# Side-chain replacements in a nanobody modelled against an LprI-like protein

The starting design was a 117-residue nanobody (VHH), modelled against a largely helical surface of a lysozyme inhibitor LprI-like N-terminal domain-containing protein from Methylobacteriaceae. All structures and effects on binding were computational predictions, and none was measured.

Target sequence: MRSFRAILILSAWALAAPSLAQETDRPASPAKDAAVIEACLTGKETSAQRRTCIGRVSGPCQETPDGSSTVGMMTCFDREHTVWDTLLNRAYREAMAGFDEAGKTDLKGVQQTWLKFRAQACEWPGRVYPGGTIGGPLSAECIMDQTALRALDLMTIRDSLEQR

Starting design: QVQLVESGGGLVQAGDSLRLSCAASGRTSIILLMGWFRQAPGKERERVASILWRNGVTDYADSVKGRFTISRDNAKRTLYLQMNTLKPEDTAVYYCAAIRSTSPTYWGQGTQVTVSS

Modelled complex:
């Protein structure tokens, strides 16, 4: 009796264990994170409705054991900030494409001023909560929220240019 | 959208203890920092204690350190303030708050605490 089928069963074991566990344990978080926020934004028409999409990555992230430490919370906010930064830059480019040269100059100037504003505006938590344990997560949330709010403002400008 | 409801206020004597509760409902997944604030008649609202919701890290105003303890129960979505060794100067309306870095703070309706000498 030739036992060729016993060899096939052993081959299936070797393929199932190593590659699947590593790939699924750390999904492509940037693409998954972006999909979460973009799915939330789909079909929302007003700035107030779109604001409900802020926190959709960072909230669940903080509910995990790794995300609940002080550093973990800051990492969770940085994950979602990365999504909003991508969306901001996209909306900025789309709005720029809709403006004439004077409008492009104005939007560029506003964006440069906004970058300076964000850098300074998110320092208040460290002044109110010195020592970093509360101030750190609040400052990280501030950076994420400011970036998200600016991305939404730029989407409103883009939409208005498209509807004119 | 977070709703906050305080309870547990009342009239007590100096030296007594009191425990305040704050029930949170609505979109509680966005809660980062919670706190207790108080406002005495004719005074500005002041911070009493704060807690990071997820990990329980706390901060206290100097006037209440060692007497008050902030805590939370995540499963019940409830914030607590244990107030020991109460003084007449602790008399105020006490407010629960959910604090975000860039949006308006969510406030409860307040609960009166009166400490008589």
């Amino acid at each position: 009796m030739r036992s060729f089928r016993a060899i096939l069963i052993l081959s299936a074991w070797a393929l199932a264990a190593p590659s699947l566990a590593q790939e699924t344990d750390r999904p492509a978080s940037p693409a998954k994170d972006a999909a979460v926020i973009e799915a939330c934004l789909t079909g929302k028409e007003t700035s107030a409705q779109r604001r409900t999409c802020i926190g959709r990555v960072s909230g669940p992230c903080q509910e995990t054991p790794d995300g609940s430490s002080t550093v973990g919370m800051m990492t969770c906010f940085d994950r979602e900030h990365t999504v909003w930064d991508t969306l901001l830059n996209r909306a900025y480019r789309e709005a720029m494409a809709g403006f004439d040269e004077a409008g492009k100059t104005d939007l560029k100037g506003v964006q440069q001023t906004w970058l300076k504003f964000r850098a300074q505006a998110c320092e208040w938590p460290g002044r109110v909560y010195p020592g970093g344990t509360i101030g750190g997560p609040l400052s990280a949330e501030c950076i994420m929220d400011q970036t998200a709010l600016r991305a939404l403002d730029l989407m409103t400008i883009r939409d208005s240019l498209e509807q004119r | 959208q977070v709703q906050l409801v305080e309870s547990g206020g009342g009239l007590v004597q100096a030296g007594d203890s009191l425990r305040l509760s704050c029930a949170a409902s609505g979109r509680t997944s966005i809660i980062l920092l919670m706190g207790w604030f108080r406002q005495a008649p004719g005074k500005e609202r002041e911070r009493v204690a704060s807690i990071l919701w997820r990990n329980g890290v706390t901060d206290y105003a100097d006037s209440v350190k060692g007497r008050f303890t902030i805590s939370r129960d995540n499963a019940k979505r409830t914030l607590y303030l244990q107030m020991n060794t109460l003084k007449p100067e602790d008399t105020a309306v006490y407010y629960c708050a959910a604090i975000r870095s860039t949006s308006p703070t969510y406030w409860g309706q307040g609960t009166q605490v009166t400490v008589s000498s």

Numbering is sequential along each chain and follows no antibody scheme. In the binder's first complementarity-determining loop (CDR1), Arg27 hydrogen-bonded to the backbone of target Thr52 and Ile54, close to the like charge of target Arg56. Binder Leu32 rested on target Phe77, Leu138 and Glu141, and binder Leu33 on target Tyr129 and Ile134. The binder's framework Arg47 also met that tyrosine.

In CDR2, Leu52, Arg54 and Asn55 gathered around target Met73. Arg54 also formed a salt bridge with target Glu63, and Asn55 a hydrogen bond to the backbone of target Ser68. In CDR3, Arg100 paired with target Glu141 and Asp145, the Ser101 backbone hydrogen-bonded to target Trp124 and Glu141, and Thr102 lay against target Cys142, Asp145 and Gln146.

Each variant was made from, and compared with, the best design so far, called the template. All replacements were in the binder.

## Val57Thr/Thr102Ile

Introduced into the starting design, Val57Thr/Thr102Ile left predicted binding about the same. Position 57 only grazed the target with either side chain. Ile102 kept the packing against target Cys142, Asp145 and Gln146 but, lacking a hydroxyl, lost the hydrogen bond to Asp145. Binder Arg47 also parted from target Tyr129. The starting design remained the template.

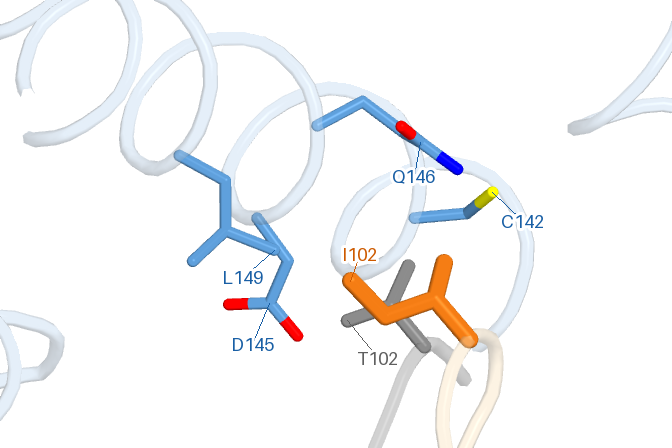
Thr102Ile, with the old side chain in gray, the new one in orange, and target Cys142, Asp145, Gln146 and Leu149 in blue. In every panel, a dashed line is a polar contact in that particular model; the text goes by what most predictions agree on, which may be fewer bonds.

## Ser101Ala/Ser103Pro

Following Ser101Ala/Ser103Pro, the target was predicted to be bound better than by the template. Ala101 gave up the serine's side-chain hydrogen bonds but kept its backbone bonds to target Trp124 and Glu141, and sat against target Trp124, Leu138 and Cys142. Position 103 made no lasting contact before or after.

Elsewhere, binder Ser50 gained a hydrogen bond to target Tyr129, while binder Asp59 and Val57 settled against target Tyr129 and Ile134, respectively. Binder Thr102 lost its contact with target Cys142 and its hydrogen bond to Asp145. A methyl group may suit the largely nonpolar surroundings of position 101, and proline may stiffen the loop, but the contributions could not be separated. This variant became the template.

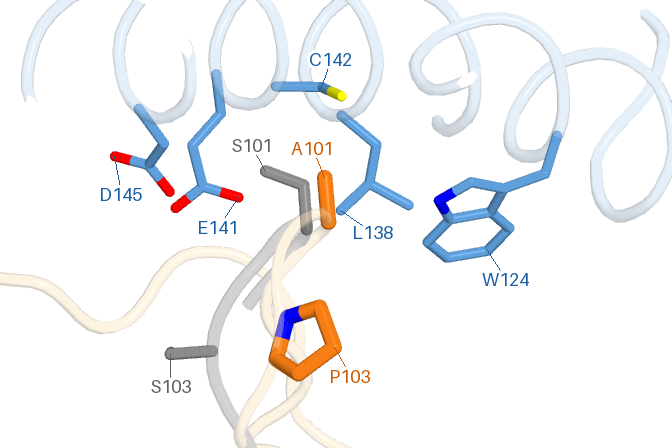
Ser101Ala/Ser103Pro with target Trp124, Leu138, Glu141, Cys142 and Asp145.

## Val57Thr/Arg100Lys

Val57Thr/Arg100Lys probably improved binding, according to the prediction. Lys100 preserved the salt bridges to target Glu141 and Asp145 and added packing against Glu141. Thr57 touched target Ile134 as valine had, and binder Thr102 lost a hydrogen bond to target Gln146. The slimmer lysine may fit the acidic patch more closely, although neither replacement was tested alone. Both were carried forward.

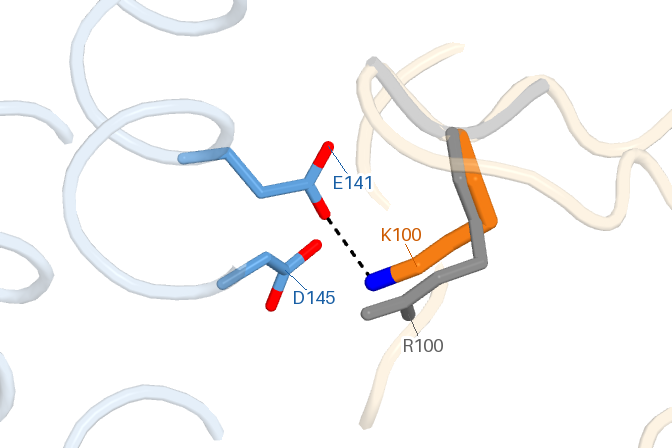
Arg100Lys with target Glu141 and Asp145.

## Ser29Asn/Thr102Ile

The computed result for Ser29Asn/Thr102Ile was essentially unchanged binding. Asn29, like serine, only skimmed the surface around target Gly59 and Glu63. Ile102 added target Gln146 to the existing contact with Asp145, while binder Arg54 lost its salt bridge to target Glu63. These changes may have offset each other, or each may have mattered little. The template was retained.

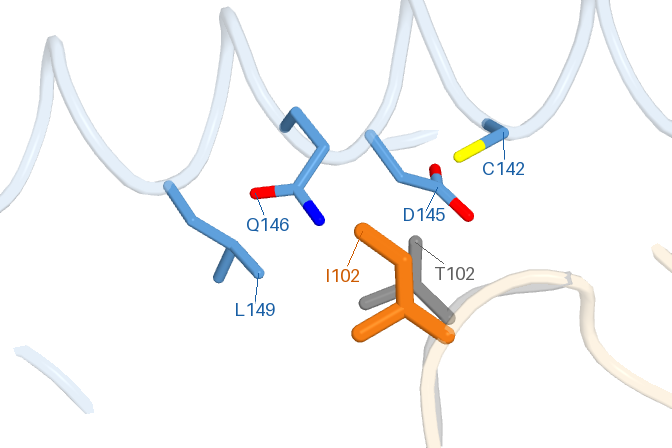
Thr102Ile with target Cys142, Asp145, Gln146 and Leu149.

## Leu32Ile

Swapped into the template, Leu32Ile impaired predicted binding. Leucine had contacted target Phe77, Pro137, Leu138 and Glu141, whereas isoleucine kept only Phe77 and Glu141. The side chains are isomers, so shape was the likely cause: branching nearer the backbone appeared to leave part of this hydrophobic patch uncovered. Leu32 was kept.

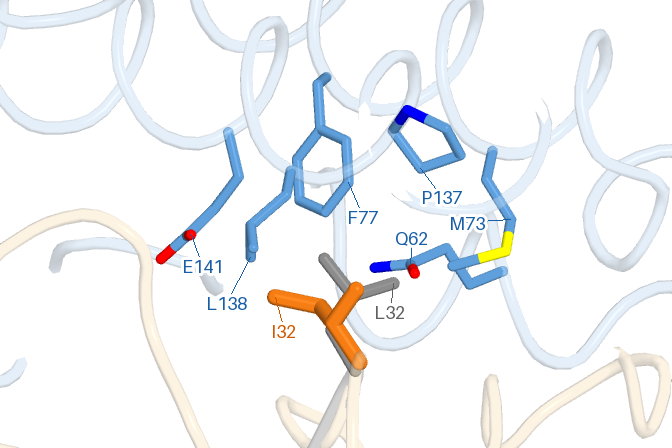
Leu32Ile with target residues including Phe77, Pro137, Leu138 and Glu141.

## Asn55Thr/Thr102Met

After Asn55Thr/Thr102Met, the target was expected to be bound far more weakly than by the template. Thr55 touched target Ser69 but did not reproduce asparagine's hydrogen bond to the Ser68 backbone, and binder Arg54 lost its salt bridge to target Glu63. Met102 extended beyond target Asp145 to Gln146 and Leu149. The loss of polar contacts in CDR2 was a plausible cause, though methionine may have contributed. Neither replacement was kept.

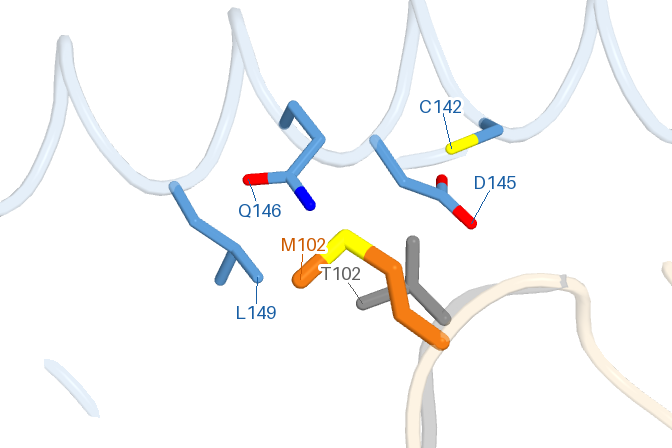
Thr102Met with target Cys142, Asp145, Gln146 and Leu149.

## Lys100Arg/Thr102Met

Lys100Arg/Thr102Met probably impaired binding, as modelled. Arg100 maintained the salt bridges to target Glu141 and Asp145 without lysine's packing against Glu141, and Met102 added contact with target Gln146. Further away, binder Leu33, Ser50 and Thr57 lost their respective interactions with target Leu138, Tyr129 and Ile134. The bulkier CDR3 may have disturbed the seating of the other loops. The template was unchanged.

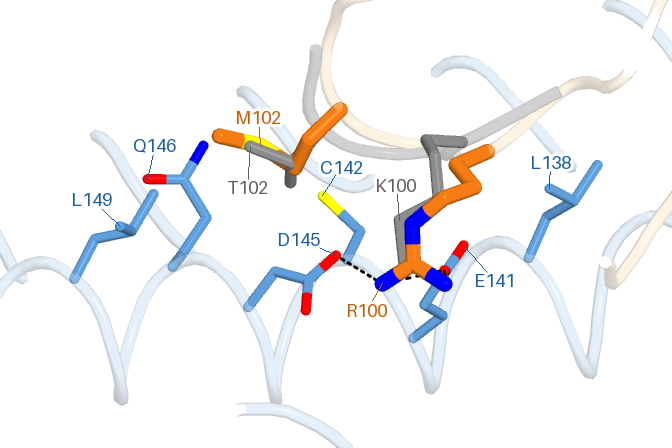
Lys100Arg/Thr102Met with target Leu138, Glu141, Cys142, Asp145, Gln146 and Leu149.

## Arg27Leu/Ser50Thr

For Arg27Leu/Ser50Thr, the prediction was much poorer binding. The variant could not be placed reliably on the target, so its contacts were unknown. Leucine cannot supply the side-chain hydrogen bonds that arginine can offer the backbone of target Thr52 and Ile54, and threonine's extra methyl might hinder bonding to target Tyr129. Either could have contributed, and the variant was set aside.

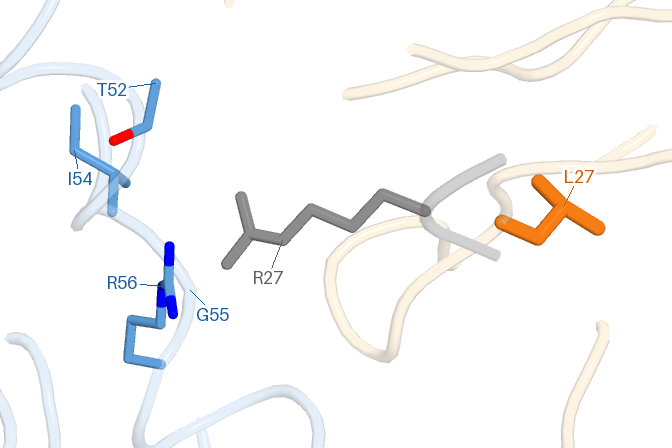
Arg27Leu, laid onto the template's pose, with target Thr52, Ile54, Gly55 and Arg56.

## Leu32Pro/Ala101Ile

Placed in the template, Leu32Pro/Ala101Ile sharply reduced predicted binding. No dependable arrangement of the complex emerged. Proline would restrict the CDR1 backbone and shorten the reach toward target Phe77, while isoleucine might overfill the space alanine occupied beside target Leu138 and Cys142. Both explanations remained conjectural, and the template was retained.

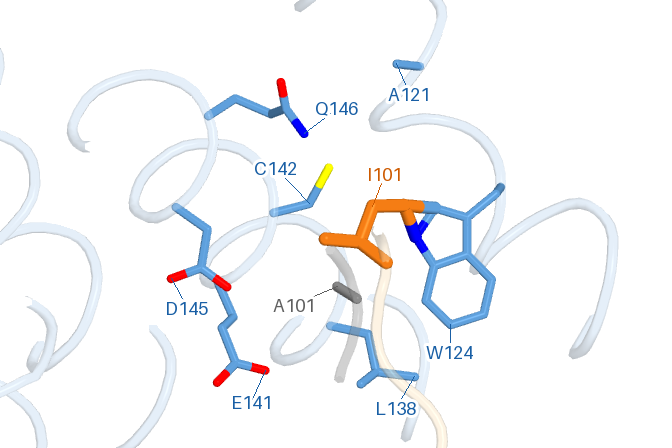
Ala101Ile with target residues including Trp124, Leu138, Glu141 and Cys142.

## Arg27His/Thr102Met

Following Arg27His/Thr102Met, the target was predicted to be bound less well than by the template. His27 made no persistent contact, perhaps being too short to reach the backbone of target Thr52 and Ile54. Met102 spread over target Asp145, Gln146 and Leu149, while binder Thr57 and Asp59 lost contact with target Ile134 and Tyr129, respectively. The decline could not be assigned to either replacement, and neither was kept.

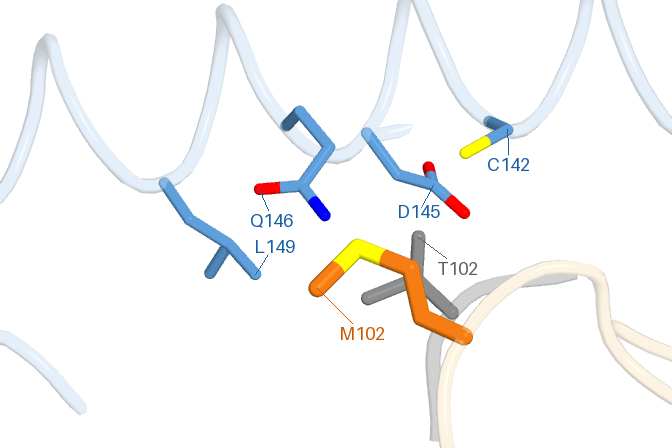
Thr102Met beside target Cys142, Asp145, Gln146 and Leu149.

## Leu32Tyr/Asn55Val

Leu32Tyr/Asn55Val probably weakened binding greatly, by the computed comparison. Tyr32 gained a hydrogen bond to target Glu141 but lost target Leu138. Val55 leaned on target Ser69 in place of the hydrogen bond to Ser68. The binder shifted, separating its Leu33 and Arg47 from target Tyr129 and its Thr57 from target Ile134. The larger ring, the missing amide or both may have unseated it. The template stood.

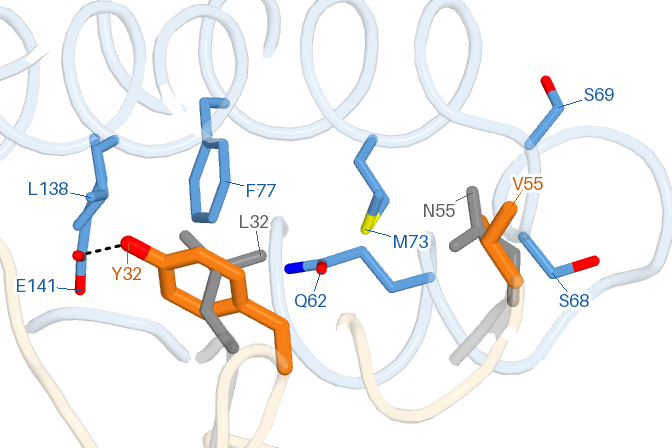
Leu32Tyr/Asn55Val with target residues including Ser68, Ser69, Phe77, Leu138 and Glu141.

## Leu33Arg/Ser50Trp

The predicted outcome of Leu33Arg/Ser50Trp was far poorer binding. The complex was too uncertain for contacts to be assigned. In the template, Leu33 lay against target Tyr129, Ile134 and Leu138, and Ser50 hydrogen-bonded to the same tyrosine. Burying a charge in that hydrophobic patch would probably be costly, and a large indole might crowd it. The variant was not carried forward.

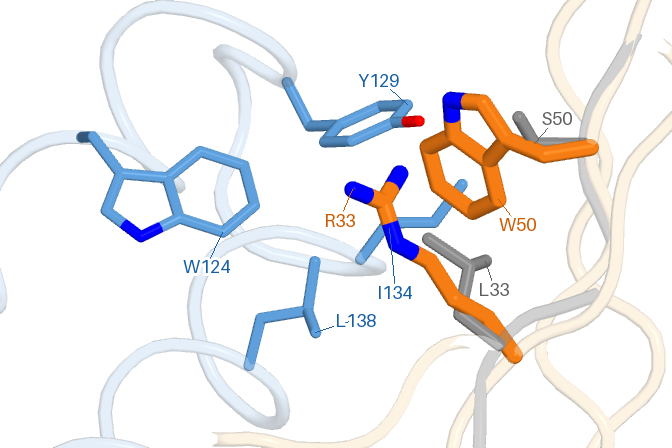
Leu33Arg/Ser50Trp, laid onto the template's pose, with target Trp124, Tyr129, Ile134 and Leu138.

## Ser29Thr

Introduced into the template, Ser29Thr did not appreciably alter predicted binding. Both side chains merely brushed target Gly59 and Glu63, consistent with a peripheral position. Binder Arg47 lost contact with target Tyr129 at no evident cost. Ser29 was retained.

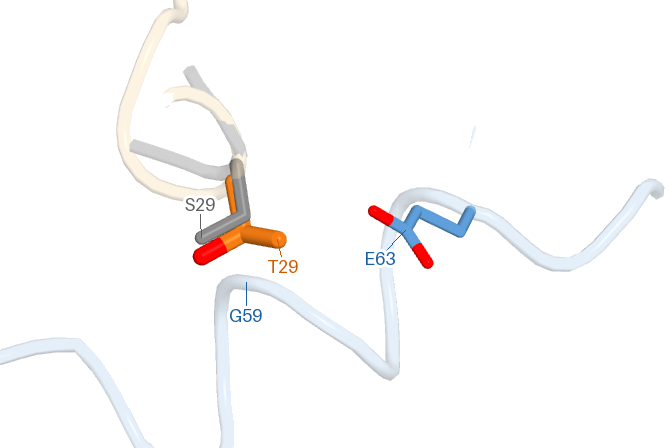
Ser29Thr with target Gly59 and Glu63.

## Arg27Trp

After Arg27Trp, the target was expected to be bound more weakly than by the template. Trp27 found no stable partner, and the hydrogen bonds to the backbone of target Thr52 and Ile54 disappeared. New contacts from binder Ile30 to target Gly55, and from binder Thr102 to target Asp145 and Gln146, did not compensate. This single replacement suggested that arginine's hydrogen bonds outweighed any repulsion from target Arg56. Arg27 was kept.

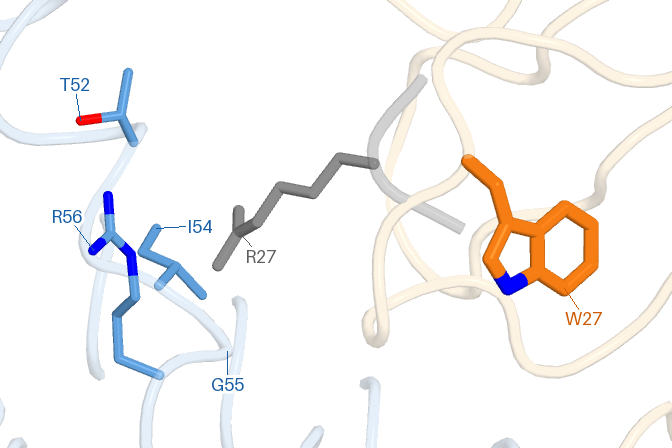
Arg27Trp with target Thr52, Ile54, Gly55 and Arg56.

## Thr102Val

Thr102Val probably improved binding, as modelled. Threonine had rested only on target Asp145, whereas valine also engaged target Cys142 and Gln146. Exchanging the hydroxyl for a methyl preserved the shape and added nonpolar surface. Isoleucine and methionine had also packed here without a predicted gain, so compactness may have mattered, although those were always accompanied by another replacement. This variant became the template.

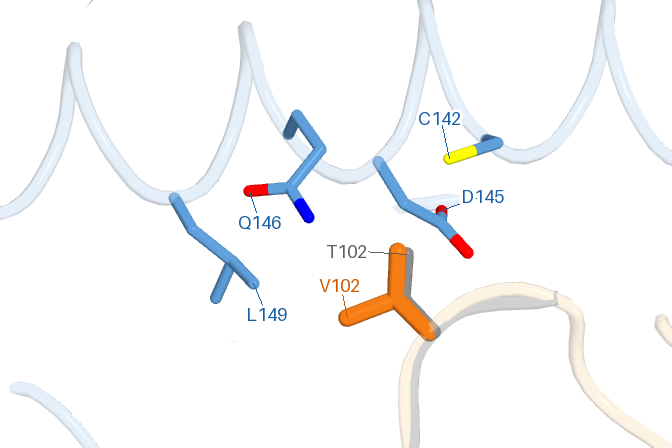
Thr102Val with target Cys142, Asp145, Gln146 and Leu149.

## Asn55Leu/Val102Ser

For Asn55Leu/Val102Ser, the computed result was much poorer binding. Asn55 made only glancing contact in this template, whereas Leu55 lay against target Ser69, Thr70 and Met73. Ser102 kept target Asp145 and hydrogen-bonded to Gln146, but lost valine's packing against Cys142 and Gln146. Binder Leu52 and Thr57 gained target Thr133, and binder Arg54 lost target Ser68. Reduced packing at position 102 may have contributed, but these mixed changes did not explain the size of the decline. The template was retained.

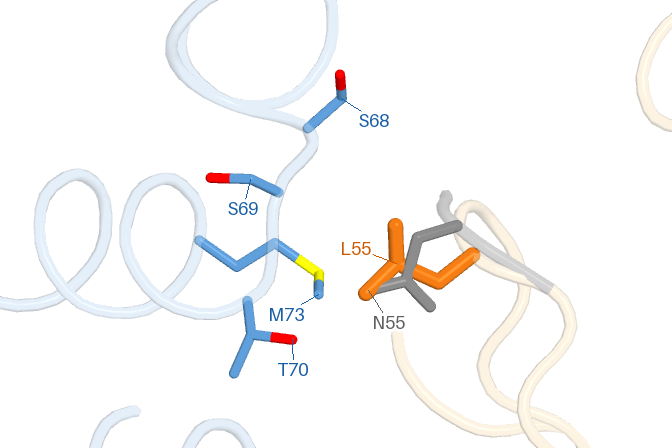
Asn55Leu with target Ser68, Ser69, Thr70 and Met73.

## Leu32Ile in the Val102 template

Swapped into the template that now carried Val102, Leu32Ile impaired predicted binding. As before, isoleucine held target Phe77 and Glu141 but lost Pro137 and Leu138. A new contact between binder Leu52 and target Met73 did not offset this, which supported a preference for leucine's shape. Leu32 was kept.

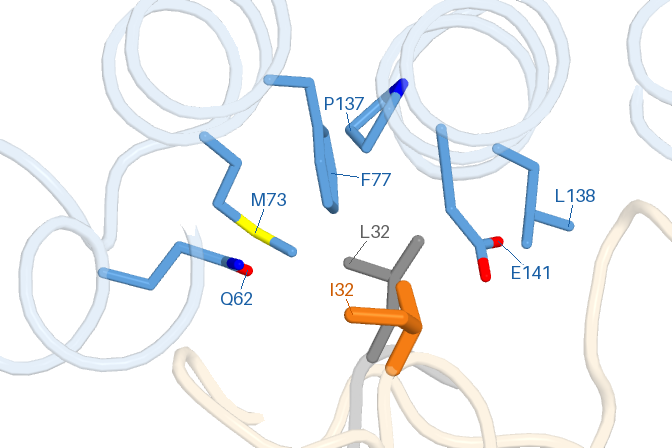
Leu32Ile with target Gln62, Met73, Phe77, Pro137, Leu138 and Glu141.

## Val57Thr/Arg100Lys/Ser101Ala/Thr102Val/Ser103Pro

The best design overall combined Val57Thr, Arg100Lys, Ser101Ala, Thr102Val and Ser103Pro. It was predicted to bind far better than the starting design, and its interface was modelled with confidence.

Final design: QVQLVESGGGLVQAGDSLRLSCAASGRTSIILLMGWFRQAPGKERERVASILWRNGTTDYADSVKGRFTISRDNAKRTLYLQMNTLKPEDTAVYYCAAIKAVPPTYWGQGTQVTVSS

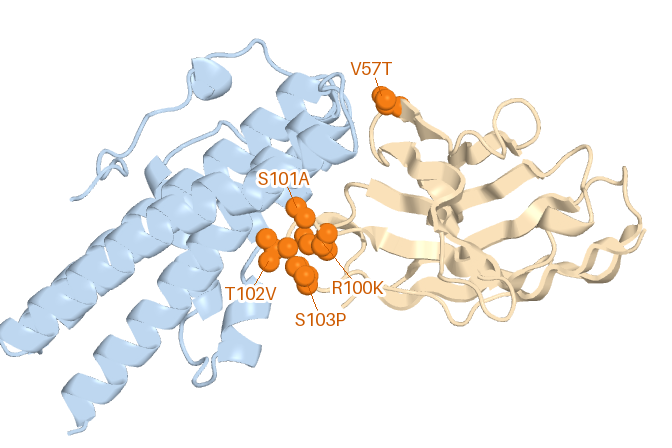
The whole final complex, with the target in pale blue, the binder in pale orange and the side chains that differ from the start as orange spheres.

In CDR3, the predictions favored a positive charge followed by compact, nonpolar side chains. Lys100 paired with target Glu141 and Asp145, Ala101 fitted against target Leu138 and Cys142 while its backbone bonded to Trp124 and Glu141, and Val102 covered target Cys142, Asp145 and Gln146. Only valine's benefit was isolated, since Ala101 arrived with Pro103, and Lys100 with Thr57.

Elsewhere, they favored leucines at binder positions 32 and 33 over the hydrophobic surface formed by target Phe77, Tyr129, Ile134, Pro137 and Leu138. They also favored keeping a long hydrogen-bond donor, binder Arg27, for the target backbone and, less certainly, the small polar binder Ser50 beside target Tyr129. Binder position 29 tolerated modest polar changes.

The clearest replacements to avoid were isoleucine at 32 and tryptophan at 27. Predicted binding also fell in every variant that placed methionine or serine at 102, enlarged Ala101, or replaced Leu33, Ser50 or Asn55, although that evidence came entirely from paired replacements.